Biochemist: The target is a polyisoprenoid-binding protein from Gammaproteobacteria: MNKRITSLIGAALLSTSALAAPTTYSVDPSHTFAVASWSHFGFSTPTAVFAGAEGTVTYDSDKPADSKIDISVSIDTVDSFVEKLNEEFVSSDWFDAAKYPKATFVSSKVVPHGDNKFSVTGDLTIKGTTKSVTMDATLNGMGEHPMTGKQAIGFDATTVIKRSDFGIDQYVPHVGDEITLRLTTEAQAK

The starting minibinder is: SSGMSPAEIFADLLRQYKKMVRLRRARAANGGEPNPNVDPNDEEADNAVVVTPEEMEDFYELANML

Computed backbone of the complex, before any changes:
Amino acid sequence: MNKRITSLIGAALLSTSALAAPTTYSVDPSHTFAVASWSHFGFSTPTAVFAGAEGTVTYDSDKPADSKIDISVSIDTVDSFVEKLNEEFVSSDWFDAAKYPKATFVSSKVVPHGDNKFSVTGDLTIKGTTKSVTMDATLNGMGEHPMTGKQAIGFDATTVIKRSDFGIDQYVPHVGDEITLRLTTEAQAK
Amino acid sequence: SSGMSPAEIFADLLRQYKKMVRLRRARAANGGEPNPNVDPNDEEADNAVVVTPEEMEDFYELANML
């Protein structure tokens, strides 16, 4: 009687503890985007989306402050939904995508706030200029991906930057200098 | 920004376009590279730029689509 109870309890406990933190997740480029918006003459808030994402999220559920983010997007994926504007953005007059093909973010500090919220500070590099920025991030969820069976994680983040800080200052201030960045990522463990 | 008339905004947009033209012409004159003898922050030089009719059409298009 005692041997059967001990064996069942032991097996169940071992089965439930298979995953260990920290875990490294590779971003899914089909579900990872940077969405920028700005003011045009104070009338509208145009939007452009950047995609072609690459990189990793290392999430430590035991020590969330030890988590790391290293993500890039490709400038030549920019879509403002205005074809001529997309061509202009990638040109040497604006992003100069031939010389600076990617925007990158590499975290240096993660501060958990409870309720799955974080302040993430790191180095944002755009057009060869690096600035320290802090993003307000939310862990939306983690668990088994229903289509792949792999462990998955998802975050949203927001911040405001000044494009003039990165040498993209054309028509400031009439075309807004402040860029609202809305970021989303979905990532899976290997 | 705040307090500028539409005419003042237009003039500043046009100066900034002339800056882009001035710097583009300077690169062309320097083998496609930035010209170190050209001050990129010279607004008087920007305003002195004479643009072609084609460049003026490009300005109107760019200013309206952003």

Structural biologist: Every structure and every change in binding here is a computed prediction, unconfirmed by measurement.

Biochemist: In the binder's first helix, I9 rests against the target's H174. Would I9Q be a predicted gain or loss?

Structural biologist: Neither, so I9 stays. Glutamine reaches the same histidine, suggesting that this contact tolerates a polar side chain.

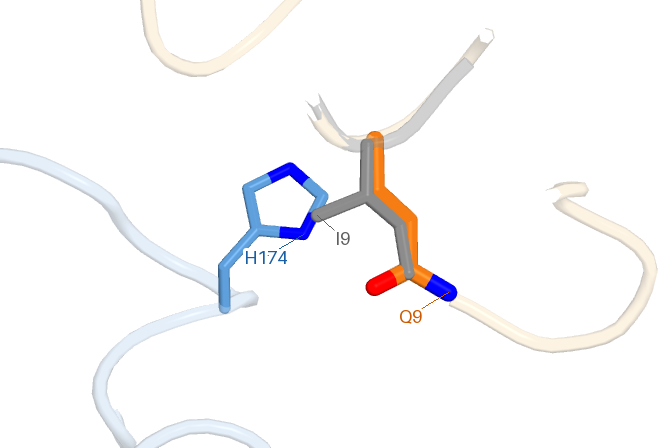
I9Q beside H174, with the old side chain gray, the new one orange and target residues blue. Dashes in these pictures mark polar contacts in a single prediction; the discussion ignores those that don't recur across predictions.

Biochemist: D58, in the third helix, has no steady target contact. How does D58H alter the modelled interaction?

Structural biologist: It enhances it, giving the best design so far. H58 hydrogen-bonds to the target's E88, and binder L62 now meets target W94. Replacing a negative charge near a glutamate with a hydrogen-bond donor probably helps.

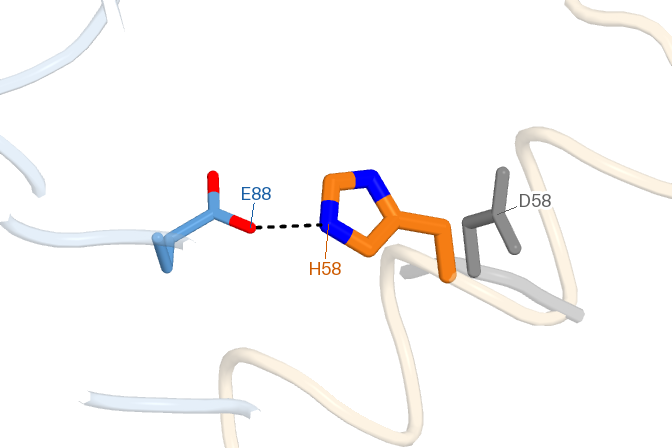
D58H with the target's E88.

Biochemist: D12 hydrogen-bonds to target H174, and A63's backbone to H40. The terminal L66 bonds through its backbone to target W38 and nestles among L85, F89, W94, Y171 and V175. Is predicted binding lower or higher after D12H, A63Y and L66Y?

Structural biologist: Far lower, so all are dropped. The binder has no reliable placement. The tyrosines may crowd the site, but no single mutation can be blamed.

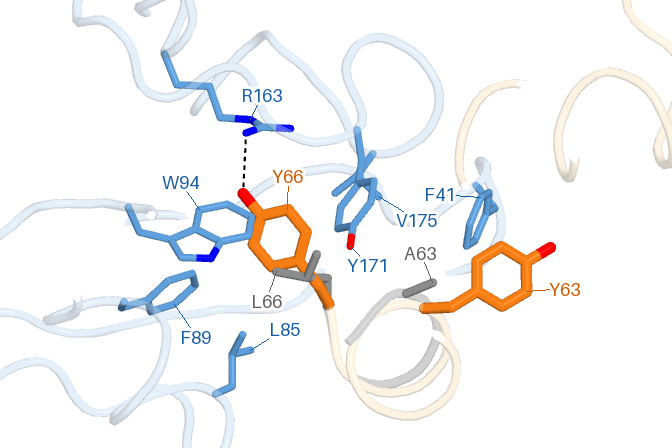
L66Y and A63Y with target residues including F41, L85, F89, W94 and Y171.

Biochemist: With H58 in place, I9 still touches target H174. Would I9Q be a computed gain or loss here?

Structural biologist: Neither, and I9 is kept. Q9 holds that contact, and a hydrogen bond appears between binder R27 and target S92 without evident benefit.

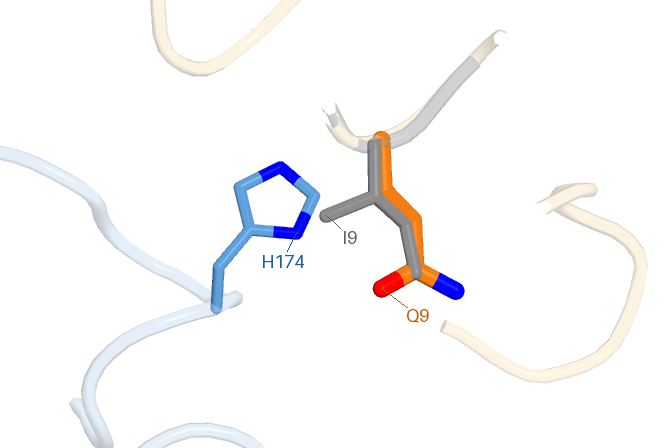
I9Q next to the target's H174.

Biochemist: Y17, in the first helix, only grazes the target's Y171. What does Y17S do to the predicted interaction?

Structural biologist: It strengthens it, and this becomes the best design so far. S17 hydrogen-bonds to Y171. Binder M20 trades target D93 for Y171, and N64's backbone bonds to target H40. The small serine may let the helix settle around the target's ring.

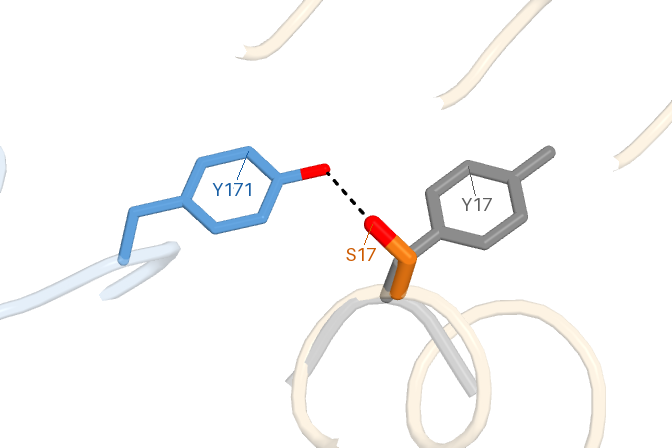
Y17S with the target's Y171.

Biochemist: L13, also in that helix, lies against target F41, Y171 and H174. Is modelled binding lower or higher after L13F?

Structural biologist: Lower, so L13 stays. F13 keeps F41 and Y171 but loses H174. Binder I9 and M20 gain contacts, while E61 leaves target K84 and N64 loses its bond to H40. The larger ring may shift how the binder sits.

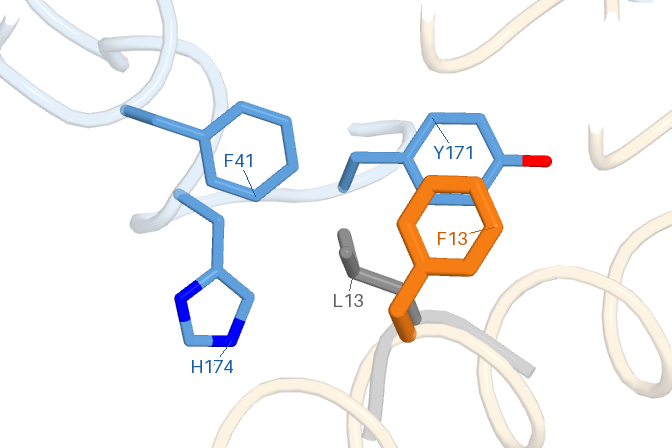
L13F among the target's F41, Y171 and H174.

Biochemist: Now L13F comes with E43K and A63I. E43, in the second helix, has no steady partner, and A63 offers its backbone to target H40. A predicted gain or loss?

Structural biologist: Neither, and none is adopted. F13 touches only Y171, and K43 finds no partner. I63 keeps the backbone bond and adds target F41 and Y171. Binder E33 pairs with target K99, but the H58 bond to E88 goes, along with the E61 and N64 contacts. Gains and losses may cancel.

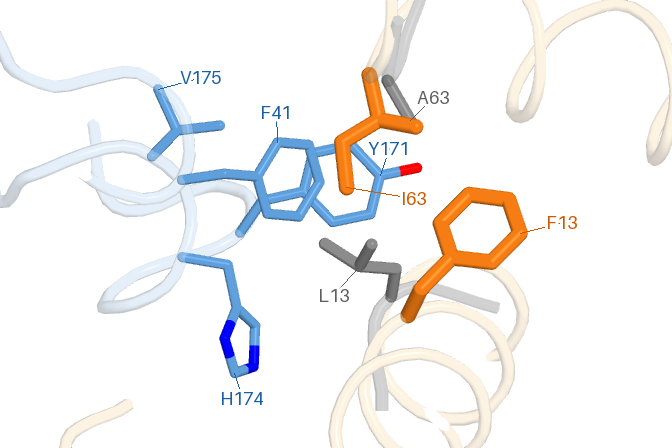
A63I and L13F with the target's F41, Y171, H174 and V175.

Biochemist: The binder's loop residue N35 makes no lasting target contact. How does N35A affect the computed interaction?

Structural biologist: It leaves it essentially unaltered. Alanine makes no steady contact either, which probably explains it. N35 remains.

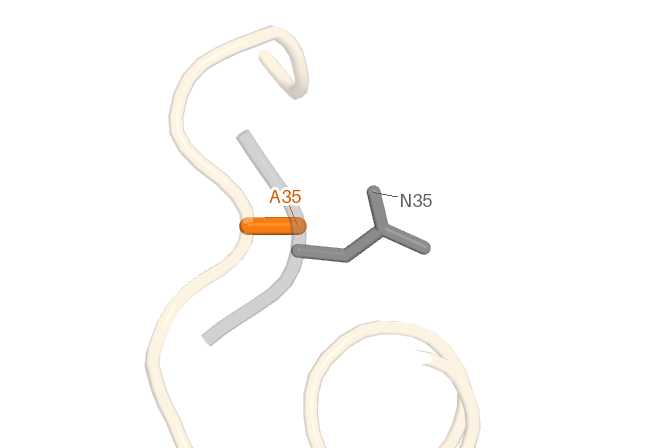
N35A, with no target residue close enough to draw.

Biochemist: Take L13F and A63I with M20L, where the first-helix methionine touches target Q170 and Y171. Is predicted binding lower or higher?

Structural biologist: Higher, and all three enter the best design so far. L20 keeps both partners, F13 meets Y171, and I63 covers F41 and Y171 while still bonding to H40. Binder E33 pairs with target K99, though E61, N64 and M65 each lose a contact. Unlike in the E43K combination, H58 keeps its bond. Closer hydrophobic packing around Y171 is a plausible reason, but the credit belongs to the set.

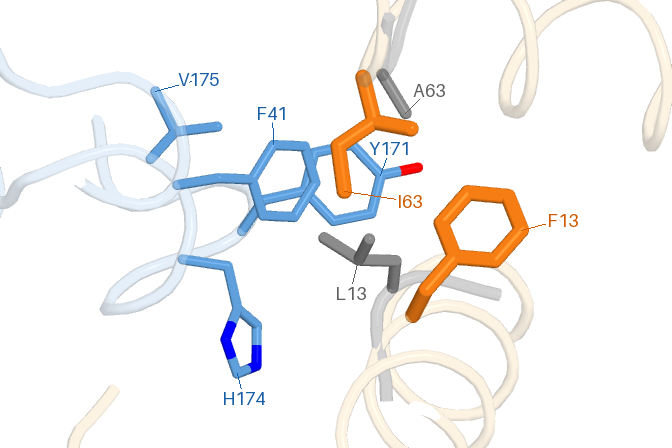
A63I and L13F near the target's F41, Y171, H174 and V175.

Biochemist: N64, in the third helix, now just brushes target H40 and F41. Would N64S be a modelled gain or loss?

Structural biologist: A loss, so N64 stays. Serine brushes only H40, and such faint contacts do not really explain the drop.

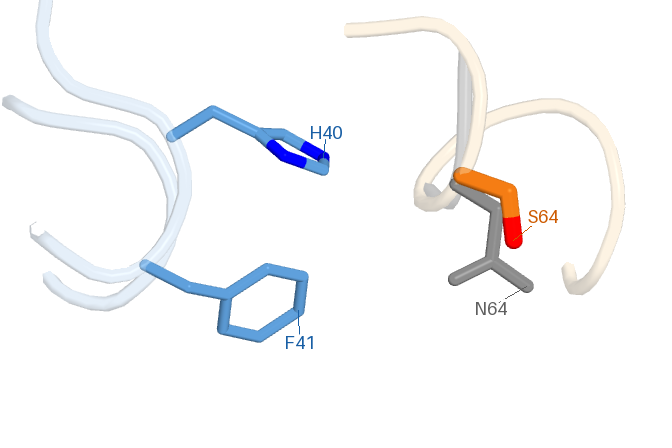
N64S beside the target's H40 and F41.

Biochemist: F13 leans on the target's Y171. How does F13Y change the predicted interaction?

Structural biologist: It leaves it much the same, and F13 is retained. Tyrosine makes the same contact, and its hydroxyl apparently adds nothing.

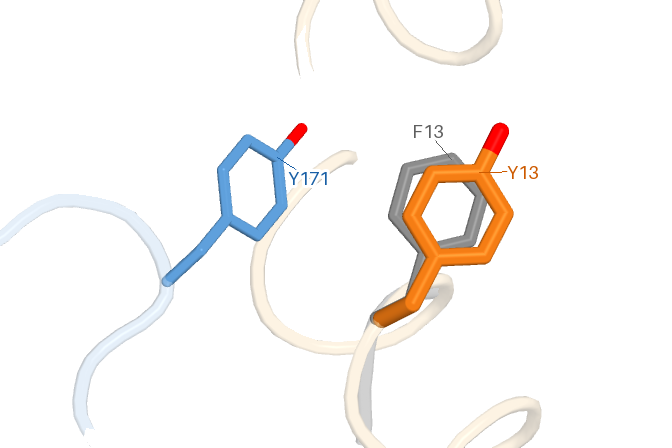
F13Y against the target's Y171.

Biochemist: I9 now touches target F41 and H174, H58 bonds to E88, and L66 sits among L85, F89, W94 and V175. Is computed binding lower or higher after I9L, H58Y and L66V?

Structural biologist: Lower, so none is kept. L9 and Y58 preserve their contacts, and V66 keeps the backbone bond to W38 but no longer reaches F89. Binder D12 also packs less against H174, while R24, R27 and N64 gain contacts. Valine may underfill the pocket, though it is not tested alone.

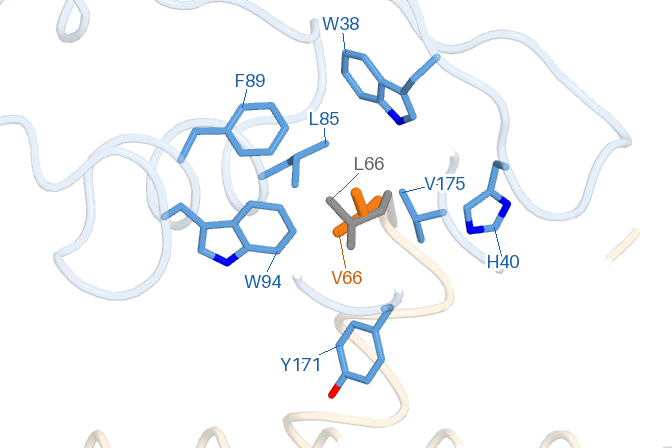
L66V with target residues including W38, L85, F89, W94 and V175.

Biochemist: Would I9V, at that contact with target F41 and H174, be a predicted gain or loss?

Structural biologist: Neither, so I9 stays. Valine reaches both rings, and binder M65 regains target L85. The extra methyl of isoleucine seems dispensable.

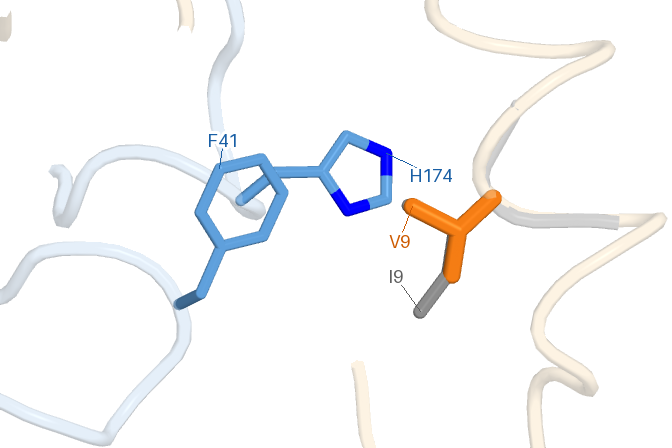
I9V with the target's F41 and H174.

Biochemist: S1, at the binder's N-terminus, skims target P173 and H174. What does S1N do to the modelled interaction?

Structural biologist: It makes no real difference, and S1 remains. Asparagine just skims P173, so this end probably contributes little.

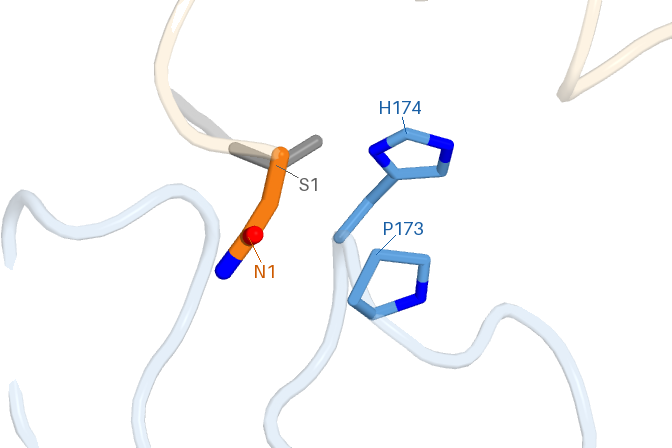
S1N near the target's P173 and H174.

Biochemist: The binder's loop residue E33 forms a salt bridge with target K99. Is predicted binding lower or higher after E33Q?

Structural biologist: Essentially the same, and E33 stays. Neutral glutamine loses the bridge, which suggests it is worth little, as is common for charge pairs exposed to water.

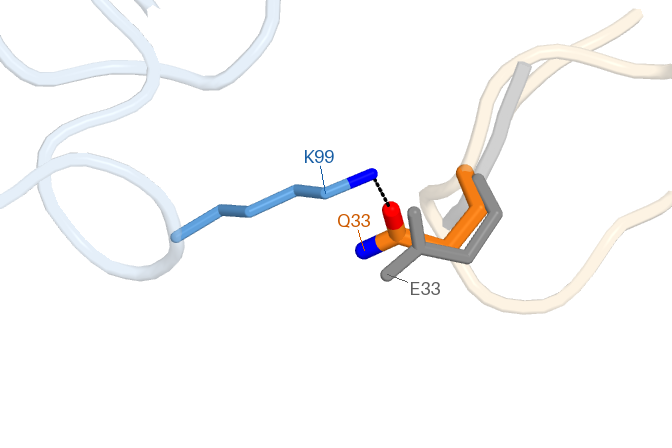
E33Q with the target's K99.

Biochemist: M4, in the opening loop, touches target H174. R27, in the first helix, forms a salt bridge with D93, and L66 occupies its hydrophobic pocket. Would M4R, R27Y and L66F be a computed gain or loss?

Structural biologist: A large loss, and all are discarded. R4 has no steady contact, and Y27 swaps the bridge for contact with target S92. F66 keeps leucine's partners and also presses on W38 and H40. The lost contacts or a crowded pocket could be responsible.

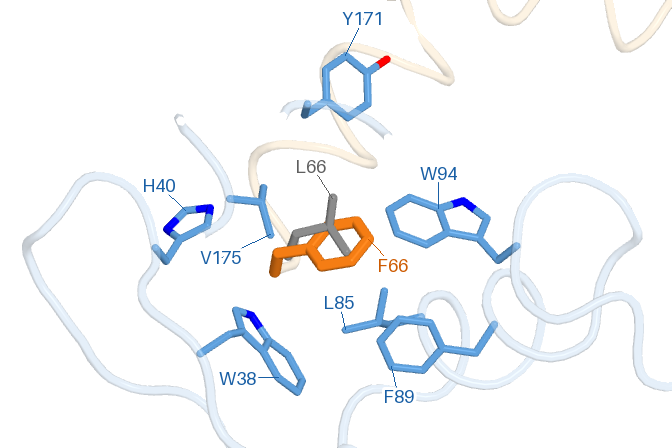
L66F with target residues including W38, H40, L85, F89 and W94.

Biochemist: Q16, in the first helix, hydrogen-bonds to the backbone of target Y171 and V172. L62, in the third, touches E88, W94 and Y171, and L66 is in its pocket. How do Q16R, L62Q and L66I alter the predicted interaction?

Structural biologist: They greatly diminish it and are dropped. No dependable bound arrangement emerges. Arginine may not reproduce the amide's bonds, glutamine puts a polar group against aromatic rings, and isoleucine branches differently from leucine, but their effects cannot be separated.

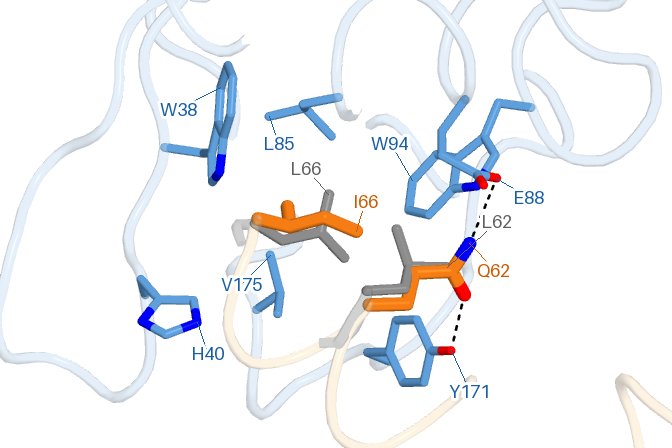
L66I and L62Q with target residues including L85, E88, W94 and Y171.

Biochemist: Which design comes out best overall?

Structural biologist: The one carrying D58H, Y17S, L13F, M20L and A63I. It is predicted to bind far better than the start, with a confidently modelled interface. Its sequence is: SSGMSPAEIFADFLRQSKKLVRLRRARAANGGEPNPNVDPNDEEADNAVVVTPEEMEHFYELINML

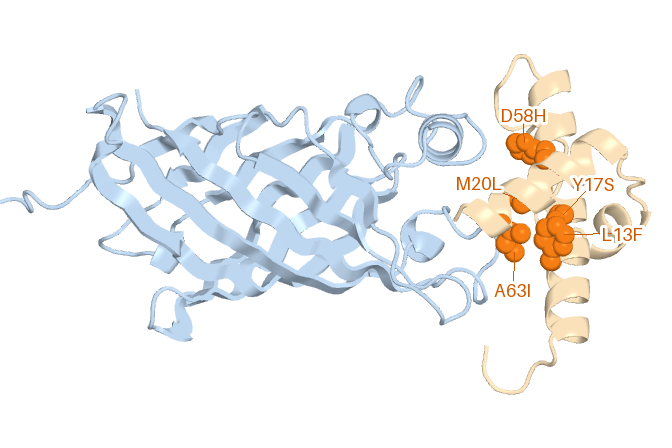
The final complex, with the target pale blue, the binder pale orange and side chains that differ from the start as orange spheres.

Biochemist: What does this target want from a binder?

Structural biologist: The predictions favor surrounding the target's Y171 with hydrophobic side chains at binder positions 13, 20, 62 and 63, alongside a small hydrogen-bonding serine at 17 and Q16's bonds to the target backbone. Phenylalanine at 13 is favored only in company with L20 and I63, and tyrosine does about as well there.

They also favor leucine at 66, against target L85, F89, W94 and V175, with backbone bonds from binder 63 and 66 to H40 and W38. Around this core, histidine at 58 suits target E88, D12 bonds to H174, and R24 and R27 complement D93. Positions 1, 9, 33 and 35 tolerate the substitutions tried.

The models argue against an aspartate at 58, a tyrosine at 17, a serine at 64, and L13F on its own. Every variant that replaces L66 also fares worse, although always with other mutations, so keeping leucine there is the cautious choice.